# Shaping a minibinder against a CBS domain protein

The target is a CBS domain-containing protein, possibly one domain of a longer chain. Its binding site is a largely helical patch of leucine, isoleucine and valine, bordered by charged side chains and loops.

Target sequence: MLLVRHIMKKNVLVLTEDATVKDTLDLMLENYAGSVVIVDKETGRKPIGIVTERDILSKIVNLRKPLETPIKEIMSSPVITISPDEPVEKAAELMTEKKIKKLPVVENGELVGIITLTDIVASGVKLEEAVLRELARWFPIRKRQLMGG

The starting minibinder, 93 residues long: MDKEEEFKALKKLKKKLEKRIDSGKLKKSDEYIDVILYYMEFLIYRLEKGGGPEDVRDDAEELIDFLDDYFFPKDDDDDDDDDFDDDDDDDDD

Computed backbone of the complex, before any changes:
């Protein structure tokens, strides 16, 4: 059984809640990434939100907000997370249920990784047909990638 | 082909916006223009670096649609002398 810990990315981009949209885009650009996890100021280890490039498009660009906007104003909060000990299928189910493509991975209240729909597809893991249909319904996934090529 | 479509469309939109800035129809001092240009450059870079992930292409398509409607609406029903040129770099001399 493939677990979240086996396919999650351990090198997670983080910023604290007082960062700006510009700080977030700069970090994404520097690291060729599409998301940043927002962590608490006090420990720097507890996820409190997540921001994606889609969030910036919909909440900043489309709403005419400045790049100096604090990231906490647009982050998804409270953040939806998953344990590294859960099966990958559970991550996929949660993504469809919550209509999200990215889950911070949390162990003992602390951020340990991030798992994405793209990573699940790229892993070649076989998902049950019901889960696959729900993912294709909400997130168009190229079936060729799911066949492992 | 699909990857080049979003990339080409973003570059073409960027040229159209820059033309309006140069002509004074858009004020460069408008902070929103800075936000748009910055985010367009971000997406162009993500696409140019190997076609980008599929979600980058989705975001580019959405931005293209938004900017088209916002800056170049089809209202006014002018017989549109503003037909776009094919500014494909391969064709320009």
């Amino acid at each position: 059984m493939l677990l979240v810990r086996h396919i999650m990315k351990k090198n997670v981009l983080v910023l604290t809640e007082d960062a700006t949209v510009k700080d977030t885009l700069d970090l994404m650009l520097e690291n060729y990434a599409g998301s940043v996890v927002i962590v608490d100021k006090e420990t720097g280890r507890k996820p409190i939100g997540i921001v994606t490039e889609r969030d910036i498009l919909s909440k900043i660009v489309n709403l005419r907000k400045p790049l100096e906007t604090p990231i906490k104003e647009i982050m998804s909060s409270p953040v939806i997370t998953i344990s590294p000990d859960e099966p990958v299928e559970k991550a996929a189910e949660l993504m469809t249920e919550k209509k999200i493509k990215k889950l911070p991975v949390v162990e003992n209240g602390e951020l340990v990784g991030i798992i994405t729909l793209t990573d699940i597809v790229a892993s070649g893991v076989k998902l049950e047909e019901a889960v696959l249909r729900e993912l294709a319904r909400w997130f168009p996934i190229r079936k060729r990638q799911l066949m492992g090529g | 082909m699909d990857k080049e479509e979003e990339f080409k469309a973003l570059k073409k939109l960027k040229k159209k916006l820059e033309k309006r800035i140069d002509s004074g129809k858009l004020k460069k001092s408008d902070e929103y223009i800075d936000v748009i240009l910055y985010y367009m450059e971000f997406l162009i870079y993500r696409l140019e670096k190997g076609g980008g992930p599929e979600d980058v292409r989705d975001d580019a398509e959405e931005l293209i649609d938004f900017l088209d409607d916002y800056f170049f609406p089809k209202d006014d029903d002018d017989d549109d002398d503003d037909d776009f040129d094919d500014d494909d770099d391969d064709d320009d001399d």

The binder's second helix lays Val35, Tyr38, Tyr39 and Phe42 across the patch, while its third faces target Arg54, Leu57 and Arg142. Each mutant is built from the best design so far, called the parent, and compared with it. All structures and outcomes here are computed predictions, not measurements.

## The central tyrosines and the charges beside them

Against the parent, p.Tyr38Trp/p.Tyr39Trp likely loses heavily on binding. Binder Tyr38 hydrogen-bonds to target Asp26, while Tyr39 nestles among target Leu25, Ile56, Leu57 and Val61 and bonds to the backbone of Glu53. The mutant cannot be placed reliably, but tryptophan lacks the hydroxyl and may be too bulky at either site.

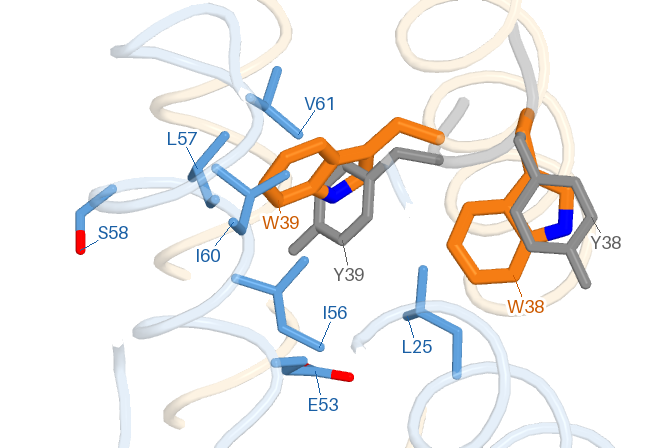
Binder p.Tyr38Trp/p.Tyr39Trp on the parent's pose near target Leu25, Glu53 and Leu57, with old side chains gray, new ones orange and target residues blue. In every panel, a dashed line is a polar contact in that particular model; the text counts only contacts that most of the models share.

Carrying p.Asp59Tyr/p.Phe66Thr, the binder is predicted to be impaired in binding relative to the parent. Binder Asp59 forms a salt bridge with target Arg54, and Phe66 only grazes target Asn62. No dependable complex emerges; a ring at position 59 may fit poorly.

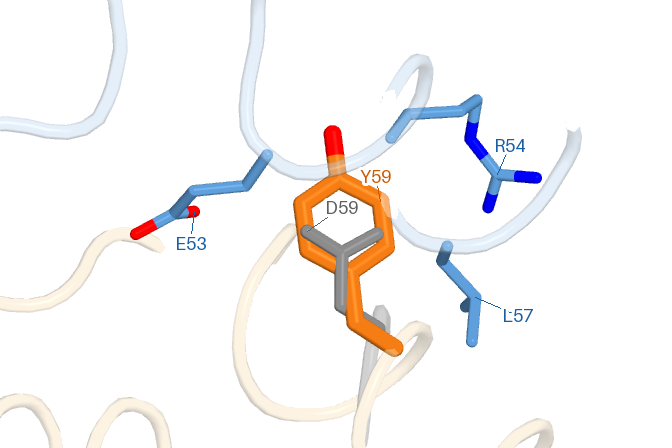
Binder p.Asp59Tyr beside target Glu53, Arg54 and Leu57.

The p.Arg46Leu/p.Asp59Trp mutant is modelled as binding far less strongly than the parent. Binder Arg46 pairs with target Glu53, as Asp59 does with target Arg54. The new arrangement is uncertain, but neither hydrophobic replacement can make a salt bridge.

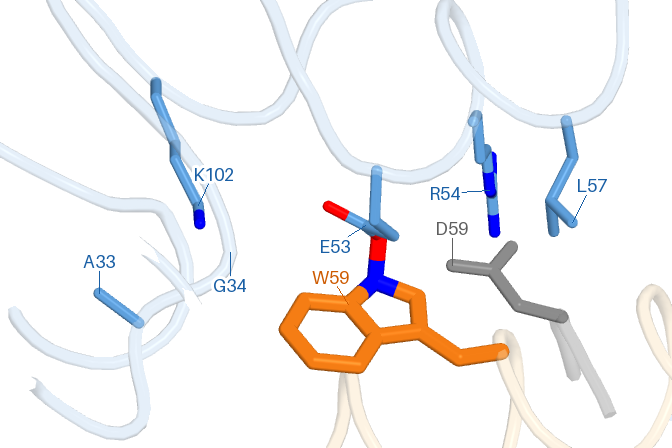
Binder p.Asp59Trp near target Glu53, Arg54 and Leu57.

## Around the rim

The binder bearing p.Tyr45Ala/p.Glu54Asp is expected to stick better than the parent. Binder Tyr45 rests on target Leu29 and Tyr32, which alanine hardly reaches. Position 54 trades a salt bridge with target Arg142 for contact with Gln145, and binder Arg46 loses a backbone hydrogen bond to target Tyr32. These changes do not explain the gain, but both substitutions carry forward.

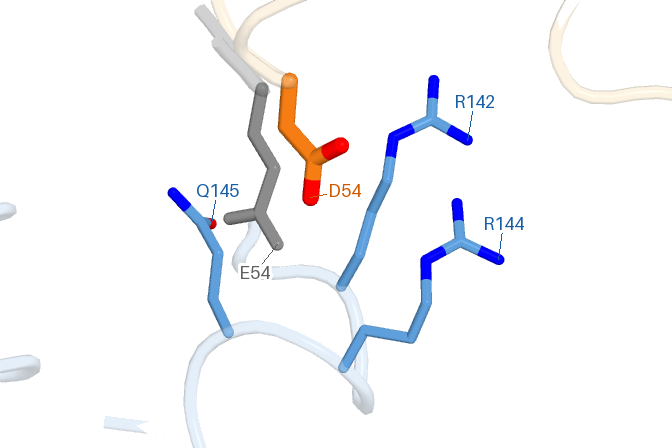
Binder p.Glu54Asp near target Arg142, Arg144 and Gln145.

In prediction, p.Tyr32Asn/p.Arg57Ala looks like neither a better nor a worse binder than the parent. Binder Asn32 keeps the tyrosine's contact with target Arg64 and adds a hydrogen bond to its backbone. Ala57 removes a positive charge near target Arg142 and Arg144. Both sound helpful, yet together they bring no clear benefit, and the parent stays.

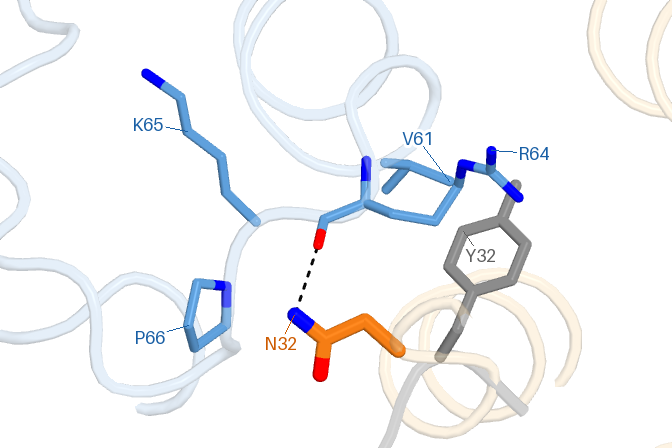
Binder p.Tyr32Asn beside target Val61, Arg64 and Pro66.

## Around target Glu53

Compared with the parent, p.Arg46Pro/p.Tyr70Phe likely loses a great deal of binding. Binder Arg46 pairs with target Glu53 and hydrogen-bonds to the backbone of Ala33, while binder Tyr70 leans on target Arg64. The mutant has no trustworthy pose. Proline is the natural suspect, since it removes the charge and tends to break helices.

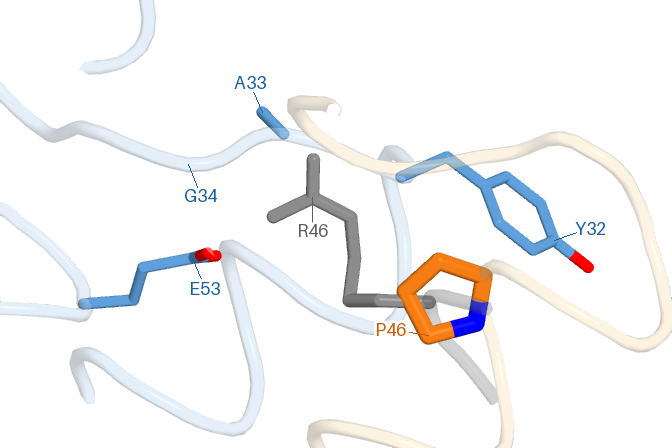
Binder p.Arg46Pro on the parent's pose, with target Tyr32, Ala33 and Glu53.

With p.Tyr39Gln/p.Asp54Tyr, predicted binding is severely impaired relative to the parent. Binder Tyr39 fills the hydrophobic patch, and Asp54 touches target Gln145. Without a settled complex, we can only infer that glutamine covers the patch poorly or that the new ring crowds the rim.

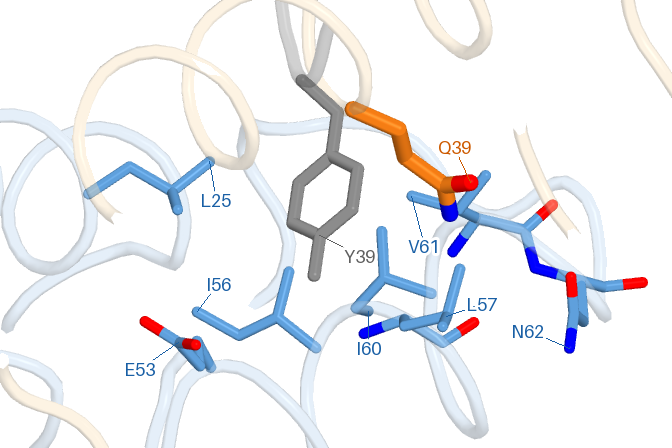
Binder p.Tyr39Gln on the parent's pose, among target Leu25, Ile56, Leu57 and Val61.

It seems from the modelling that p.Phe42His/p.Phe66Tyr binds more strongly than the parent. Binder His42 keeps phenylalanine's contacts with target Leu25, Met28, Leu29 and Glu53, and adds hydrogen bonds to Glu53 and the Leu25 backbone. Binder Tyr66 turns a glancing touch on target Asn62 into packing and a bond to its backbone, and binder Tyr38 gains a bond to target Lys22. Rings with polar edges plausibly suit these partly polar surroundings. This mutant becomes the parent.

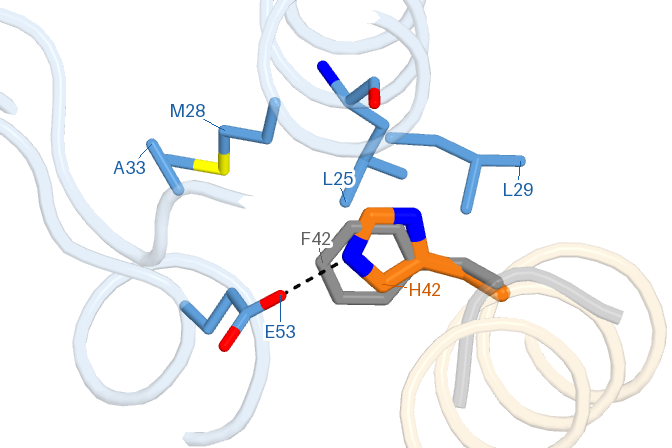
Binder p.Phe42His among target Leu25, Met28, Leu29 and Glu53.

## The acids facing target Arg142

The binder bearing p.Asp58Glu/p.Tyr70His is predicted to stick far worse than the parent. Binder Asp58 forms a salt bridge with target Arg142, and Tyr70 hydrogen-bonds to target Arg64. The mutant's placement is unresolved. Glutamate keeps the charge, so altered reach at either position may be the trouble.

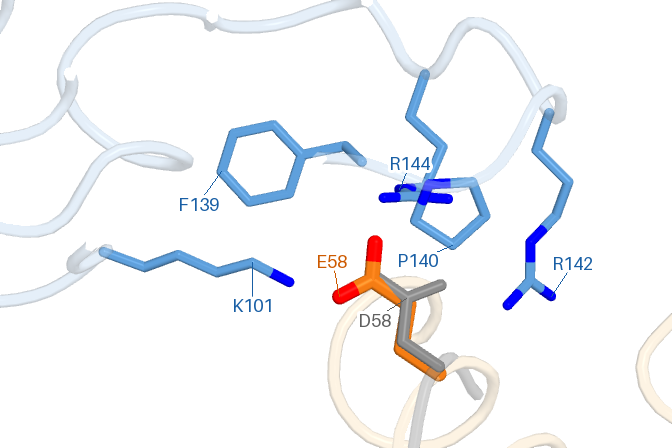
Binder p.Asp58Glu on the parent's pose, near target Lys101 and Arg142.

The p.Asp58Asn/p.Glu61Arg mutant looks, by computation, like a much worse binder than the parent. Both original acids pair with target Arg142. No reliable pose results, perhaps because one attraction is neutralized and the other becomes a repulsion.

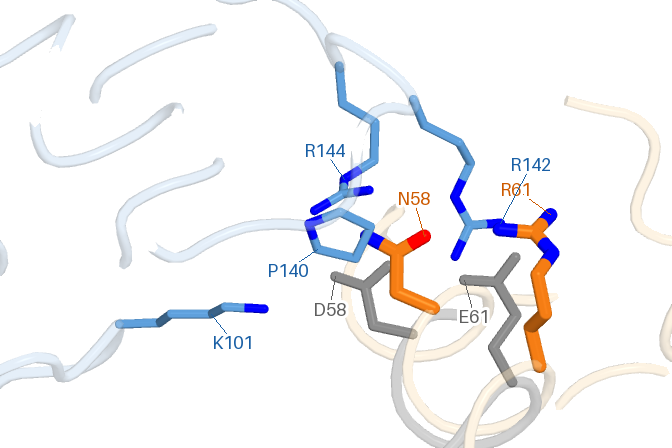
Binder p.Asp58Asn/p.Glu61Arg on the parent's pose, near target Arg142 and Arg144.

Against the parent, p.Glu31Tyr/p.Asp58Tyr likely loses on binding by a wide margin. Binder Glu31 has no lasting target contact, whereas replacing Asp58 forfeits its salt bridge to target Arg142. With the pose uncertain, either substitution could be responsible.

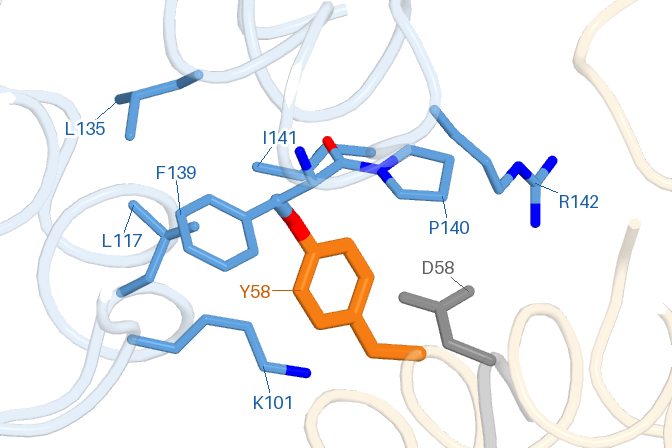
Binder p.Asp58Tyr near target Lys101, Phe139 and Arg142.

## From the center to the flanking loops

Carrying p.His42Leu/p.Asp59Asn, the binder is essentially unchanged from the parent in predicted binding. Binder Leu42 still touches target Met28 and Leu29 but lacks histidine's hydrogen bonds. Binder Asn59 gives up the salt bridge to target Arg54, yet replaces a like-charge encounter with target Glu53 by a hydrogen bond. A loss and a gain may cancel, and neither substitution is kept.

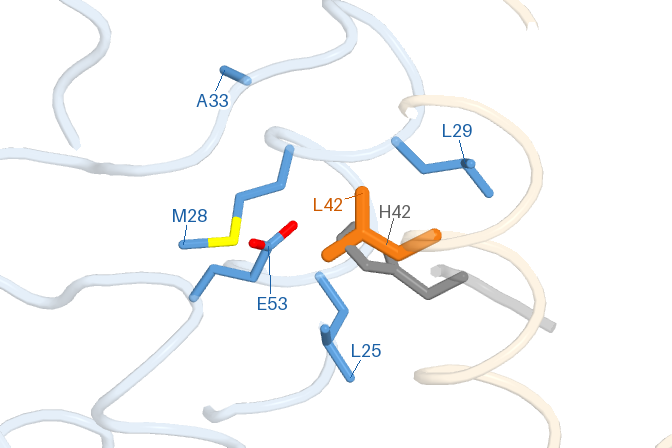
Binder p.His42Leu beside target Met28, Leu29 and Glu53.

The p.Tyr32Gln/p.Lys49Val mutant is computed to bind less strongly than the parent. The binder's Tyr32 spans target Arg64, Lys65 and Pro66, while glutamine reaches only Arg64. Position 49 still touches the target's own Tyr32, but binder Ala45 and Arg46 slip off target Leu29. Thinner packing may explain the decline.

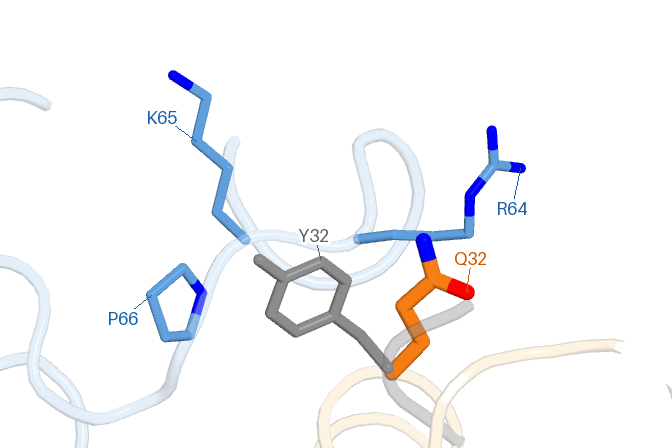
Binder p.Tyr32Gln beside target Arg64, Lys65 and Pro66.

The binder bearing p.Glu31Asp/p.Asp54Met is expected to stick much worse than the parent. Binder Glu31 has no steady partner, and Asp54 only brushes target Arg142 and Gln145. The mutant lacks a credible pose, and such sparse contacts do not explain why.

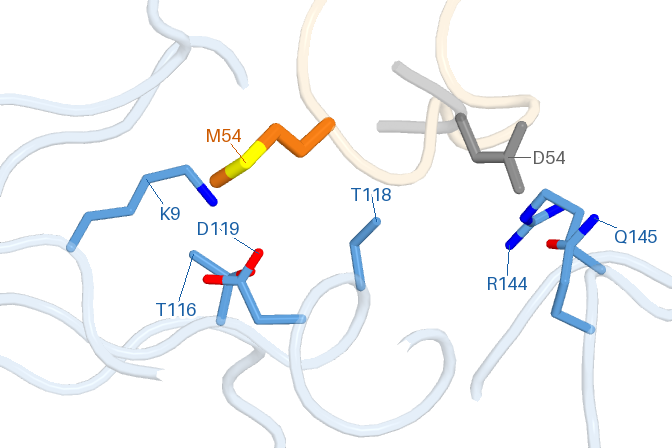
Binder p.Asp54Met on the parent's pose, near target Arg144 and Gln145.

As modelled, p.Glu31Tyr/p.Arg57Tyr looks like a far worse binder than the parent. Binder Tyr31 makes new contacts with target Lys65 and Pro66, while position 57 loses both its packing and its like-charge proximity to target Arg142. The size of the drop is unexplained: new contacts do not guarantee a better design.

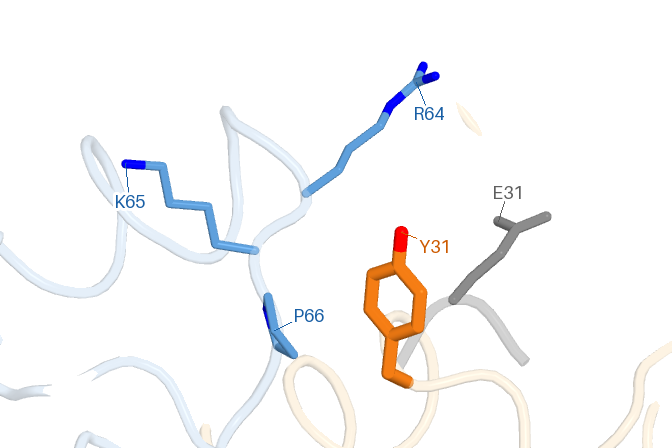
Binder p.Glu31Tyr near target Arg64, Lys65 and Pro66, with the parent laid onto the mutant's pose.

Against the parent, p.Val35Ala/p.Asp59Asn likely wins on predicted binding. Binder Val35 touches target Val61, Pro66 and Leu67; alanine sits against Ile60 and Leu67. Binder Tyr39 also shifts from target Val61 to Ile60, suggesting that the smaller neighbor lets the helix reseat. Binder Asn59 loses a salt bridge but lies against target Arg54 and Leu57, with no negative charge beside Glu53. Both substitutions are kept.

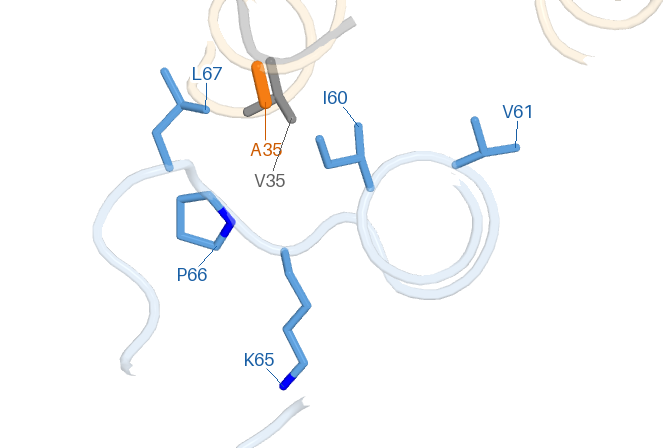
Binder p.Val35Ala among target Ile60, Val61, Pro66 and Leu67.

## The whole interface

The best design carries p.Val35Ala/p.Phe42His/p.Tyr45Ala/p.Glu54Asp/p.Asp59Asn/p.Phe66Tyr. It is predicted to bind far better than the starting design, through a confidently modelled interface.

Final sequence: MDKEEEFKALKKLKKKLEKRIDSGKLKKSDEYIDAILYYMEHLIARLEKGGGPDDVRDNAEELIDYLDDYFFPKDDDDDDDDDFDDDDDDDDD

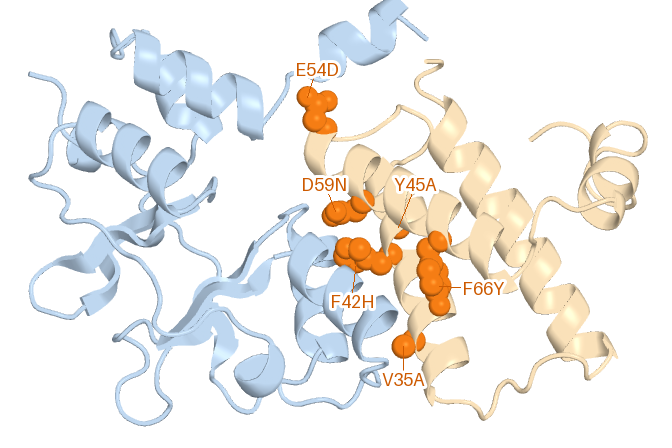
The final complex, with the target pale blue, the binder pale orange and side chains that differ from the start as orange spheres.

Because substitutions come in pairs, preferences at single positions remain inferences. On the binder's second helix, the predictions favor rings that both pack and hydrogen-bond: Tyr38, Tyr39 and His42, covering target Leu25 and reaching Asp26 and Glu53. They also favor small residues at binder positions 35 and 45, with Arg46 retained opposite target Glu53.

On the third helix, they favor a compact, neutral Asn59, a short Asp54, and tyrosines at 66 and 70. Acids remain at binder positions 58 and 61 for target Arg142, and at 62 for target Arg54.

The binder changes to avoid are those found in mutants predicted to fare poorly: replacing the central tyrosines, putting leucine or proline at 46, adding bulk at 31, 54 or 59, and disturbing the acids that face target Arg142.